Antibody substitutions against a helix-turn-helix transcriptional regulator

The target, a helix-turn-helix transcriptional regulator from Alphaproteobacteria: MPKVADTSEHERDLGKLGDAIRARRQALKVSQEALADAAGINRTHMGEVERGKRNISFMSIVKIATAMDAKASDIIAEAGL

The starting binder, an antibody Fv: VH: QVQLQESGPGLVKPSETLSLTCTVSGFSIKLFSWHWVRQAPGKGLEWLGVIRRSGSTTYNTPFTSRLTISVDTSKNQFSLKLSSVTAADTAVYYCARNILLILDHWGQGTLVTVSS VL: EIVLTQSPDFQSVTPKEKVTITCRASQSVYFYLHWYQQKPDQSPKLLIKHASKLASGIPSRFSGSGSGTDFTLTINSLEAEDAATYYCQQFWSEPKTFGQGTKLEIK

The predicted pose of the binder on its target:
């Protein structure tokens, strides 16, 4: 079974990823809904991703980055991961 | 609030270079990808190419040897150069902004006529 | 290159009728298909984004549907101001391509 510390580390990393995504979206001045639509991501999931409350797949990170004309690697680097 | 305005000579002689500038207001040009699209009189829309935030470009196949798209961040402008023009290059030229995989904002267009 | 084929090329329509325009892609563009309206001497205006999402300021009589290769633009109760040429455009792969256009005129 997973340790509590491992779970907390995942939540912290998801928070960093969510913050990086939110920062780029806000710089583009687009809504969460608009980004979700462009990325092909469920609108409710997009909000959860930005708050660090959803463990998104690699392909979802790629879709979100692509919608913002960015590479997934850039988003991950901006998150400090 | 994004506004795009094409500018440049309306008349170009055959074999010369067509040169246009798109001036962007309301946002920093560095945040987006920028596209050129043209429309010959009475015809449909034809995509010419894109310059991305990275500075990389992609041109539509018929134009790869003649087209250059560039950006001048200090002037918040991007430009198009099309060399060796013929009458077939007579068209209204539009600049457009890409956001979220959409060309959401277009300039008013400028007619360029290629004539001797 | 992805070819977009619109149907019909031209349609003369009576006001208040329902109009359907189709766009078929030569290969899947998923939902990265947009619709533009262009009136004479004007730049294209975005109507529908990502196959089915109404663009800001566009009347609700316009709608879009489809995914993959088959897409539809619907005008539910045509108004005289809707006389224009309509283009589909794919944003999935480069070169970006447009359909050949569908011209609507009022009877």
């Amino acid at each position: 079974m997973p340790k509590v510390a491992d779970t907390s580390e995942h939540e912290r990393d998801l928070g960093k990823l969510g913050d990086a995504i939110r920062a780029r979206r806000q710089a583009l001045k687009v809504s969460q809904e608009a980004l979700a639509d462009a990325a092909g991501i469920n609108r409710t999931h997009m909000g959860e991703v930005e708050r660090g409350k959803r463990n998104i797949s690699f392909m979802s990170i790629v879709k979100i980055a692509t919608a913002m004309d960015a590479k997934a690697s850039d988003i991950i680097a901006e998150a400090g991961l | 609030q994004v506004q795009l305005q094409e500018s440049g000579p309306g008349l170009v002689k055959p074999s010369e270079t067509l040169s246009l500038t798109c001036t962007v207001s309301g946002f920093s040009i560095k945040l987006f990808s920028w596209h050129w699209v043209r429309q010959a009189p009475g015809k449909g829309l034809e995509w010419l190419g894109v310059i991305r935030r990275s500075g990389s470009t992609t041109y539509n196949t018929p134009f790869t040897s003649r087209l250059t798209i560039s950006v001048d961040t200090s002037k918040n402008q991007f430009s198009l150069k099309l060399s060796s023009v013929t009458a077939a290059d007579t068209a209204v030229y539009y600049c457009a902004r890409n956001i979220l995989l959409i060309l959401d904002h277009w300039g008013q267009g400028t007619l360029v006529t290629v004539s001797s | 290159e992805i070819v977009l084929t619109q149907s019909p090329d031209f349609q003369s329509v009576t006001p208040k009728e329902k109009v359907t325009i189709t766009c078929r892609a030569s290969q899947s563009v998923y939902f990265y298909l947009h619709w533009y309206q262009q009136k004479p001497d004007q730049s294209p205006k975005l109507l529908i984004k990502h196959a089915s999402k109404l663009a800001s300021g566009i009347p609700s009589r316009f709608s879009g549907s489809g995914s993959g290769t088959d897409f539809t633009l619907t005008i539910n109760s045509l108004e005289a101001e809707d006389a224009a040429t309509y283009y589909c455009q794919q944003f999935w792969s480069e070169p970006k391509t447009f359909g050949q256009g569908t011209k609507l005129e009022i009877k």

Binder residues carry H: for the heavy chain or L: for the light chain, and target residues have no prefix. Numbering is sequential along each chain. All structures and binding effects here are computed, and none has been measured.

The site has a nonpolar patch formed by Leu28, Val30, Ala34, Leu35, Ala38 and Ala67, with charged residues such as Arg24, Asp37 and Asp69 nearby. At the start, H:Ile99, H:Leu100 and H:Leu101 of CDR-H3 rest on this patch. CDR-H1 and CDR-H2 meet Leu28, Lys29 and the Asp69 loop, while the light chain sits by Ala38 and Gly40. Each candidate is made from the running best, initially the starting binder.

Does H:R53F/H:L100W give this binder better affinity than the running best has? No, predicted affinity is far poorer. H:Arg53 in CDR-H2 hydrogen-bonds to the backbone of Met68 and Asp69, and H:Leu100 nestles among Val30, Ala34, Leu35, Ala38 and Ala67. Phenylalanine cannot make those bonds, and tryptophan may be too large for the patch. The candidate cannot be placed reliably on the target, so both explanations are inferences.

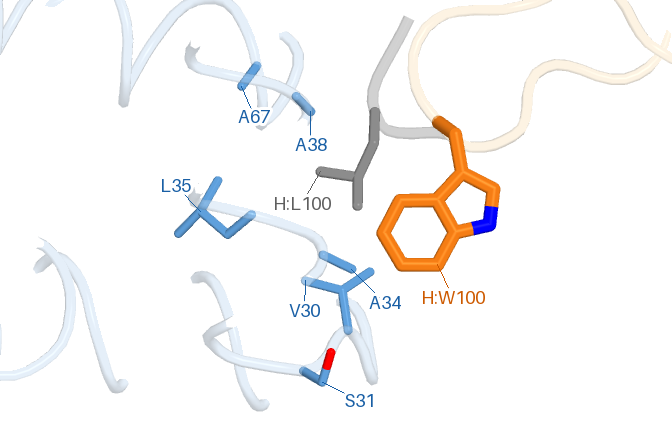
H:L100W beside Val30, Ala34, Leu35 and Ala38, with the old side chain gray, the new one orange and target residues blue. Each close-up shows one of several predicted models, with close polar atoms joined by dashes; the discussion ignores those that don't recur across predictions.

Would you say H:F27H/H:L31F/H:L100D pushes affinity up or down? Down, by prediction. The binder shifts to a different pose. In CDR-H1, H:Phe27 lies against Lys29 and H:Leu31 grazes Ala27 and Leu28, but neither replacement holds a contact. H:Asp100 leaves the nonpolar patch and only brushes Lys71, plausibly because burying a carboxylate there is costly.

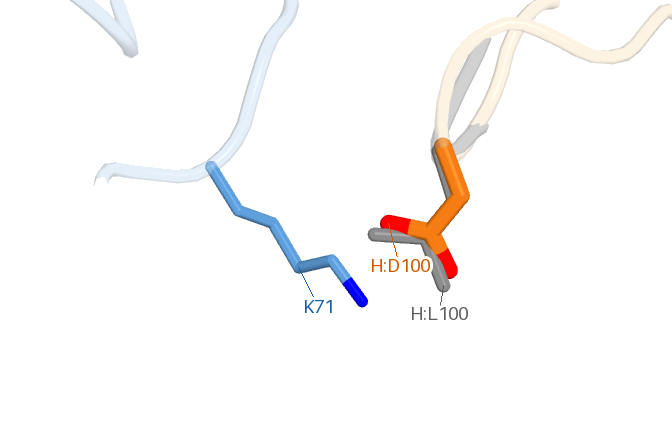
H:L100D near Lys71, with the old binder overlaid on the new pose.

In what direction, if any, would L:Y32I/L:H50I move binding? Steeply downward, as modelled. L:Tyr32 in CDR-L1 hydrogen-bonds to the Ala38 backbone, and L:His50 in CDR-L2 leans on the same residue. No dependable pose emerges for the isoleucines. Branched aliphatic side chains may suit this helix end less well than flat rings with polar groups.

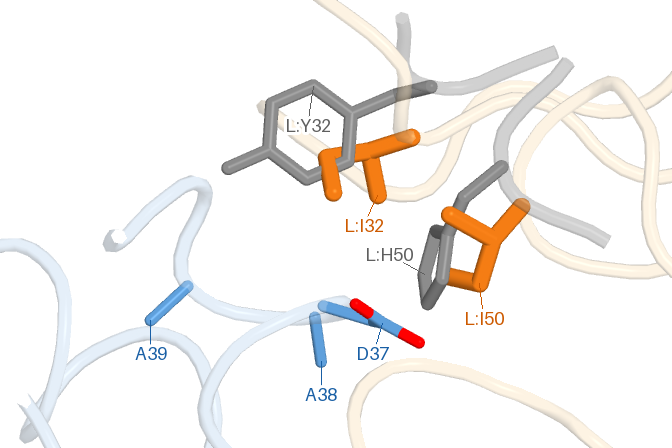
L:Y32I/L:H50I beside Asp37, Ala38 and Ala39.

Does binding survive H:L100V/L:Y32L/L:H50A intact? No, it is predicted to weaken greatly. All three original residues contact Ala38, and the new contacts are uncertain. Each replacement is nonpolar but smaller, which suggests that hydrophobicity without the right reach and shape is not enough around Ala38.

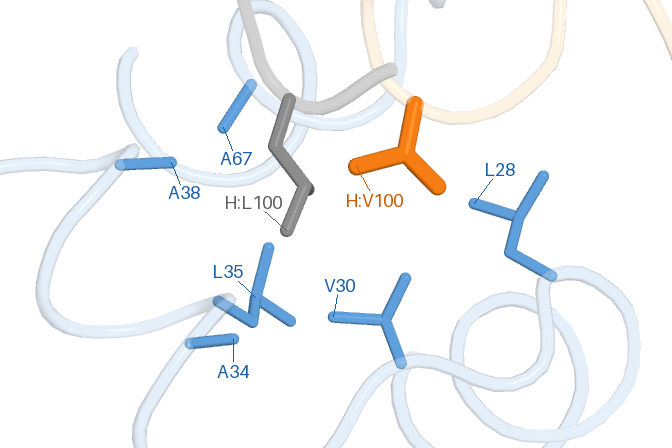
H:L100V with Val30, Ala34, Leu35, Ala38 and Ala67.

Does H:S33R/H:L100S/L:F31Y leave affinity intact? No, computed affinity drops sharply. In the running best, H:Ser33 hydrogen-bonds to Asp69 and L:Phe31 covers Gly40, whereas the candidate has no trustworthy placement. A serine at H:100 would offer the nonpolar patch very little. Arginine complements Asp69 in charge, but may not fit the space that H:Ser33 occupies.

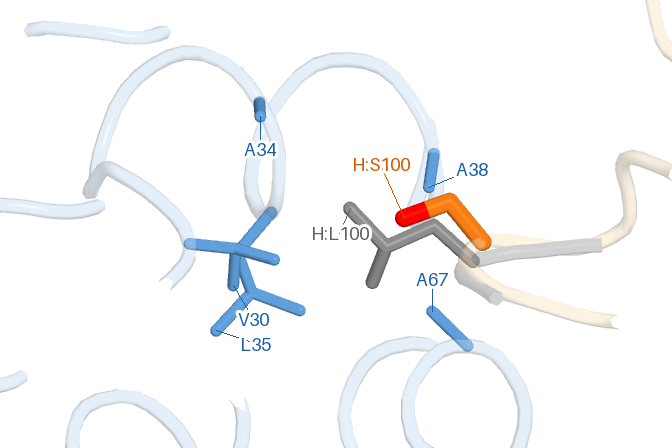
H:L100S overlaid on the earlier pose, with Val30, Ala34, Leu35 and Ala38.

Is binding worse or better with H:L100F/H:L101Y? Far worse, according to the prediction. These CDR-H3 leucines share the nonpolar patch, with H:Leu101 against Ala67. Where the aromatic rings would settle is unresolved, but they may be too bulky and rigid to follow the helical surface as the leucines do.

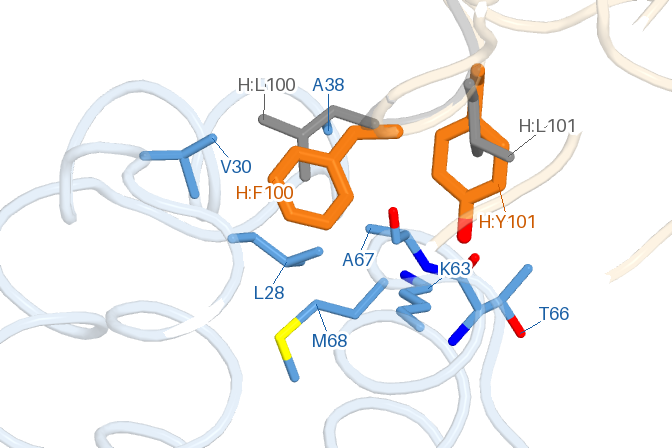
H:L100F/H:L101Y overlaid on the earlier pose, with Val30, Ala38, Thr66 and Ala67.

Does H:F27I/H:F32W/H:S33R give better affinity than the running best has? No, poorer affinity is expected. The original CDR-H1 residues meet Lys29, Leu28 and Asp69 respectively, and the new ones cannot be located with confidence. Enlarging the neighbours H:32 and H:33 together may crowd the interface, though no substitution can be blamed alone.

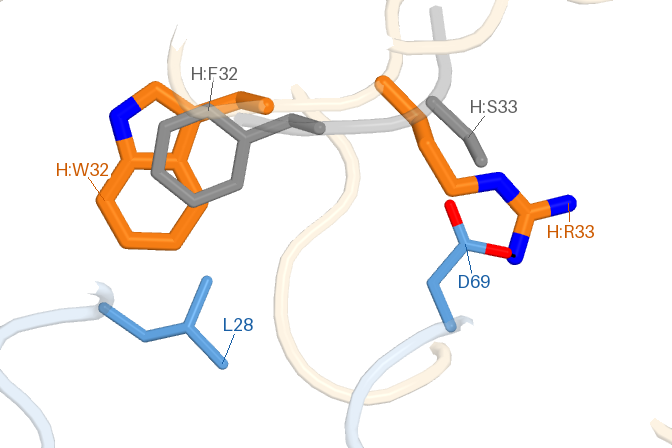
H:F32W/H:S33R beside Leu28 and Asp69.

Do you think H:R53Y/L:K53S/L:S93G pushes affinity up or down? Down, as computed. H:Arg53 lies near Arg24 and L:Lys53 near Arg43, so replacing them removes like-charge pairings, while L:Ser93 in CDR-L3 has no lasting contact. Giving up the arginine's hydrogen bonds to the target backbone may outweigh that relief, but without a reliable pose the cause stays open.

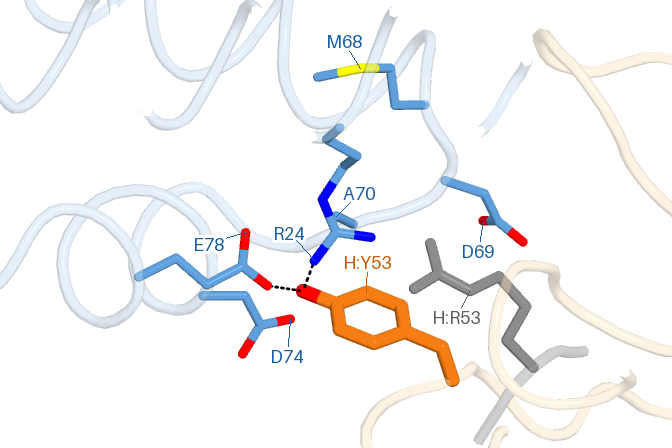
H:R53Y with Arg24, Met68, Asp69 and Glu78.

In what direction, if any, would H:F27Y/H:F32R/H:R53H move binding? Far downward, in the prediction. A charged arginine replaces the ring lying on Leu28, and histidine is probably too short to reproduce the bonds from H:Arg53 to Met68 and Asp69. The modelled complex is too uncertain to confirm either cost.

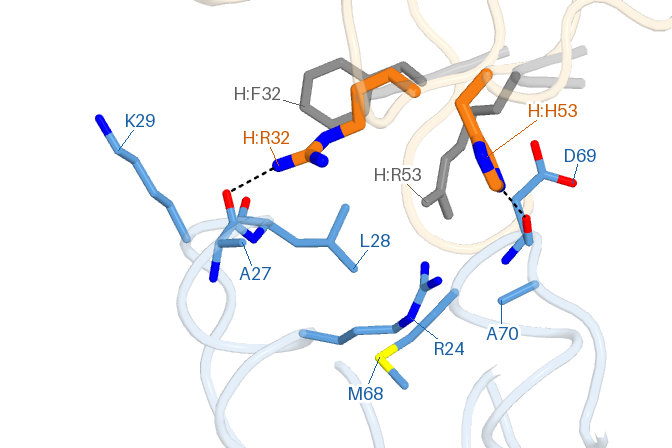
H:F32R/H:R53H with Arg24, Leu28, Met68 and Asp69.

Does binding survive H:F32Y/H:R53Y/H:I99L intact? Yes, and predicted binding improves, making this the running best. H:Tyr32 keeps the contact with Leu28 and adds a hydrogen bond to its backbone. H:Leu99 reaches Leu28 as well as Val30. H:Tyr53 gives up the bonds to Met68 and Asp69 and lies against Arg24, putting a neutral ring where there was a like charge. Elsewhere, H:Arg52 meets Asp69, L:Lys53 forms a salt bridge with Asp37, and H:Leu100 loses Ala67. H:R53Y also appears in an earlier, poorer candidate, so its companions seem to matter.

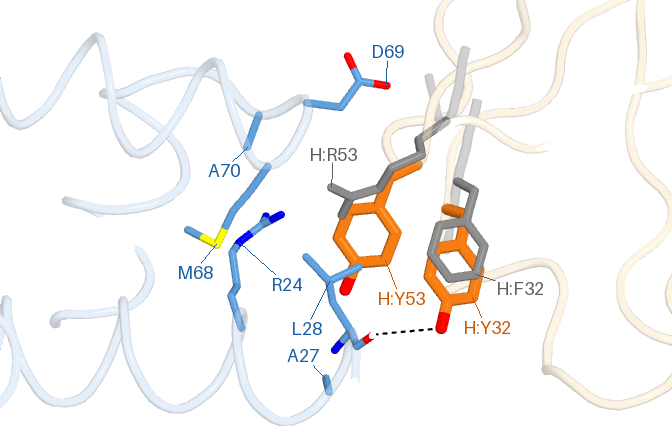
H:F32Y/H:R53Y with Arg24, Ala27, Leu28 and Asp69.

Does H:Y32F/H:L99I/L:F31I leave affinity intact? No, modelled affinity falls a long way. The heavy-chain reversions remove the hydroxyl at H:32 and the leucine that reaches Leu28, while L:31 loses its ring over Gly40. No credible pose results. A looser hold on Leu28 is a plausible cause, but cannot be separated from the light-chain change.

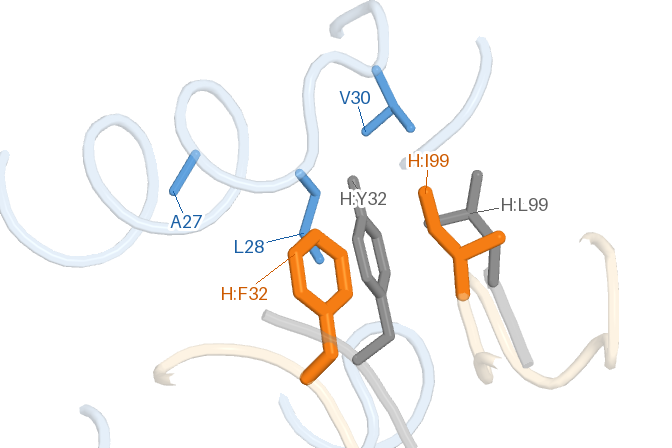
H:Y32F/H:L99I beside Ala27, Leu28 and Val30.

Is binding worse or better with H:Y53L/L:Y32F? Much worse, as predicted. H:53 loses the ring that lies against Arg24, and L:32 loses the hydroxyl that presumably bonds to the Ala38 backbone. Either loss could matter, and the candidate's own contacts are too uncertain to tell which.

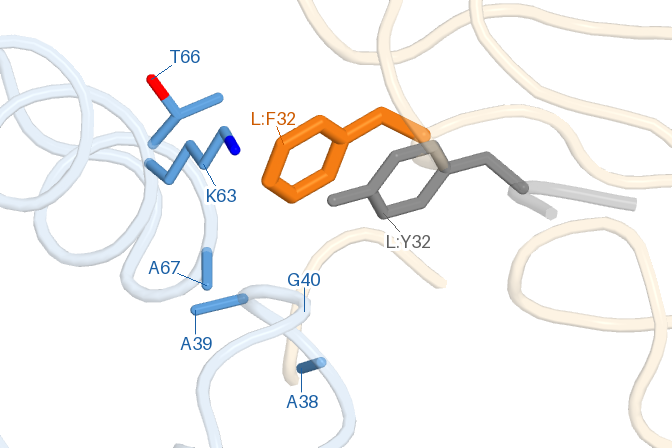
L:Y32F with Ala38, Ala39, Gly40 and Ala67.

Does H:Y53D/L:F31K give better affinity than the running best has? No, predicted affinity is about equal, and the substitutions are not kept. H:Asp53 loses the contact with Arg24 despite its opposite charge. L:Lys31 trades the contact with Gly40 for a hydrogen bond to the Asp37 backbone. A gain may offset a loss, or both changes may matter little here.

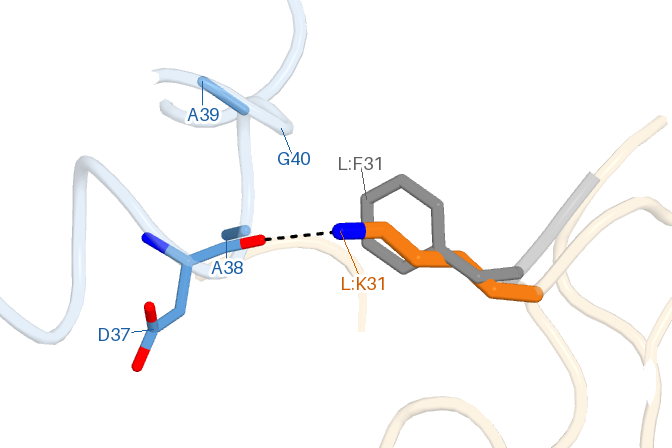
L:F31K beside Asp37, Ala38, Ala39 and Gly40.

In your view, does H:L31D/H:S54T/H:N98L push affinity up or down? Up, by computation, and this becomes the running best. Where H:Leu31 only skims Ala27 and Leu28, H:Asp31 hydrogen-bonds through its own backbone to Arg24, whose charge may also favor an acidic neighbour. H:Thr54 in CDR-H2 reaches Asp74, which the serine does not, and H:Leu98 in CDR-H3 turns a glancing contact with Asp69 into close packing. H:Ser33 also settles against Asp69 and H:Tyr53 bonds to Glu78, although L:Tyr32 loses its bond to Ala38. The gain seems to be spread over several contacts.

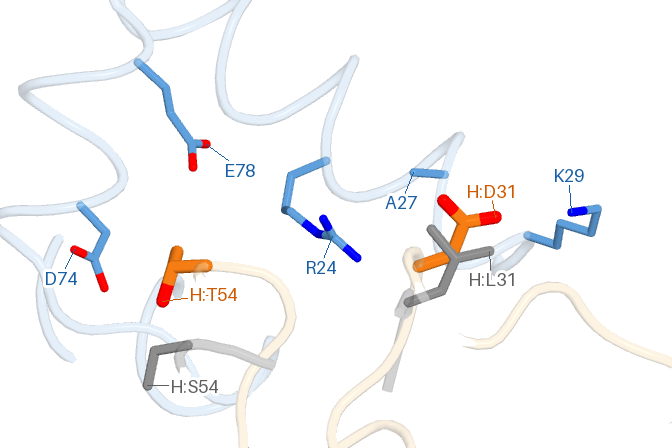
H:L31D/H:S54T with Arg24, Ala27, Asp74 and Glu78.

In what direction, if any, would H:Y32W/H:L99V/L:F31H move binding? Strongly downward, as modelled. H:Trp32 still rests on Leu28 but lacks the tyrosine's bond to its backbone. The shorter H:Val99 loses Leu28 and scarcely reaches Val30. L:Phe31 has no stable contact by this stage, and L:His31 merely brushes Asp37. Thinner coverage of Leu28 and Val30 is the likeliest explanation.

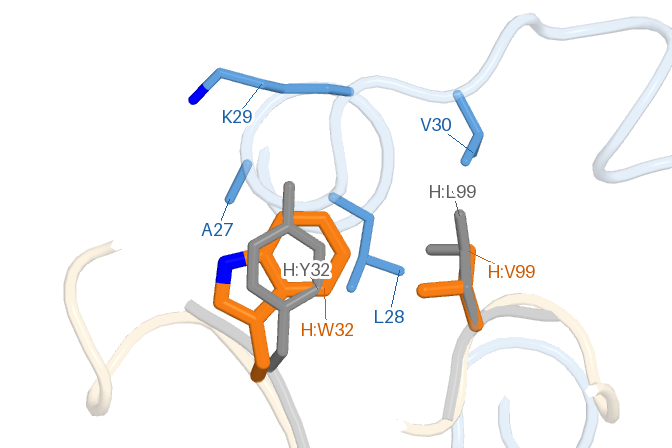
H:Y32W/H:L99V beside Ala27, Leu28, Lys29 and Val30.

Does binding survive H:S28P/H:D31Y/H:L98N intact? No, it is expected to weaken. H:28 in CDR-H1 holds no contact as either serine or proline. H:Tyr31 lies on Ala27 without the bond to Arg24, and H:Asn98 hardly meets Asp69. H:Ser33 no longer packs against Asp69, and H:Tyr53 loses its bond to Glu78. L:Tyr32 regains its bond to Ala38, apparently too little to compensate.

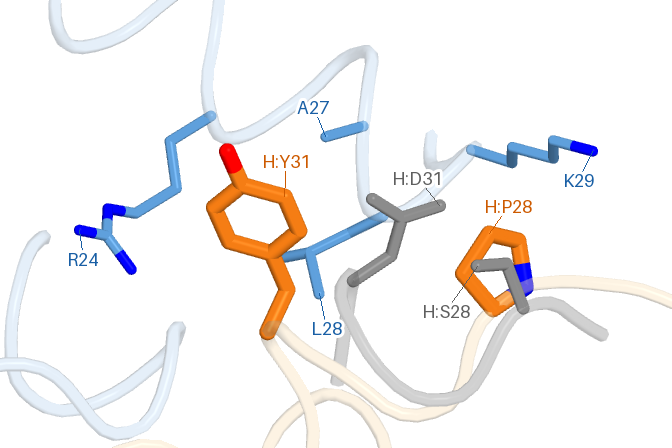
H:S28P/H:D31Y with Arg24, Ala27, Leu28 and Lys29.

Does H:R52K/L:E94Y leave affinity unchanged? No, predicted affinity actually increases, and both substitutions are kept. H:Lys52 in CDR-H2 stays against Asp69 without the arginine's close approach to the positive Lys71. In CDR-L3, L:Glu94 holds a negative charge near Asp69, whereas L:Tyr94 hydrogen-bonds to it. Both changes plausibly ease repulsion at this loop, though neither is tested alone.

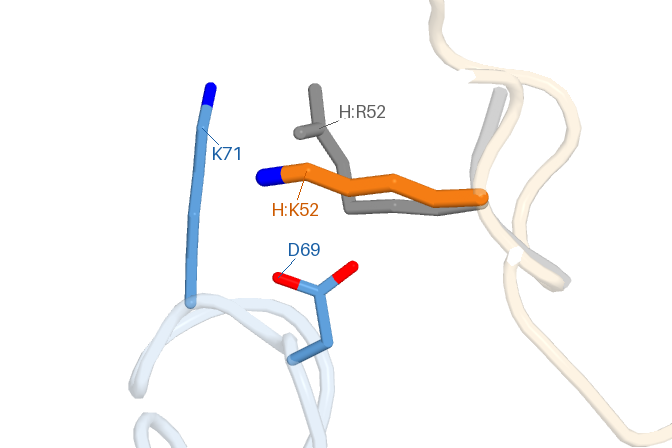
H:R52K beside Asp69 and Lys71.

This last candidate is the best overall, with far better predicted binding than the start: VH: QVQLQESGPGLVKPSETLSLTCTVSGFSIKDYSWHWVRQAPGKGLEWLGVIKYTGSTTYNTPFTSRLTISVDTSKNQFSLKLSSVTAADTAVYYCARLLLLILDHWGQGTLVTVSS VL: EIVLTQSPDFQSVTPKEKVTITCRASQSVYFYLHWYQQKPDQSPKLLIKHASKLASGIPSRFSGSGSGTDFTLTINSLEAEDAATYYCQQFWSYPKTFGQGTKLEIK

It carries H:L31D/H:F32Y/H:R52K/H:R53Y/H:S54T/H:N98L/H:I99L/L:E94Y.

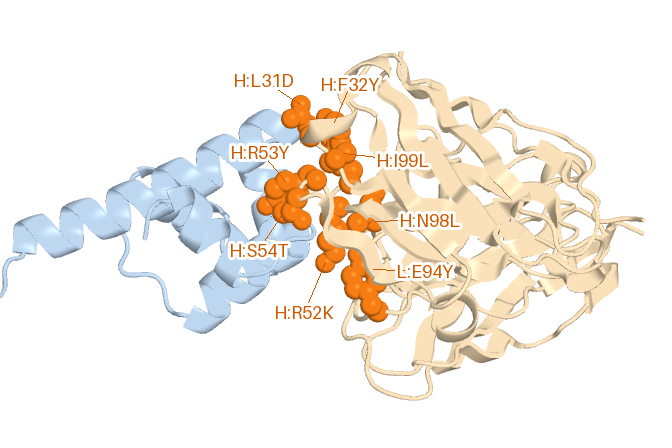
The whole final complex, with the target pale blue, the binder pale orange and side chains that differ from the start as orange spheres.

Against this target, the predictions favor leucines at H:99, H:100 and H:101, together covering Leu28, Val30, Ala34, Leu35, Ala38, Thr66 and Ala67. Beside them, they favor tyrosines that bond to exposed backbone, H:Tyr32 at Leu28 and L:Tyr32 at Ala38, both bonds being present in the final model. The rings of H:Phe27 and L:His50 remain against Lys29 and Ala38.

Around Asp69, the favored arrangement combines hydrogen bonds from a small H:Ser33 and a neutral L:Tyr94 with packing from H:Lys52 and H:Leu98. Arg24 is met by the backbone of H:Asp31 and by H:Tyr53, which also bonds to Glu78, although one candidate does without that tyrosine at no net predicted cost.

The predictions argue against aromatic, smaller or charged residues at H:100, β-branched residues at H:99, arginine at H:33, replacing either H:Tyr32 or L:Tyr32, and like charges close to Asp69 or Lys71. Every candidate changes several residues, so these preferences are inferred from combinations and are less certain for any position on its own.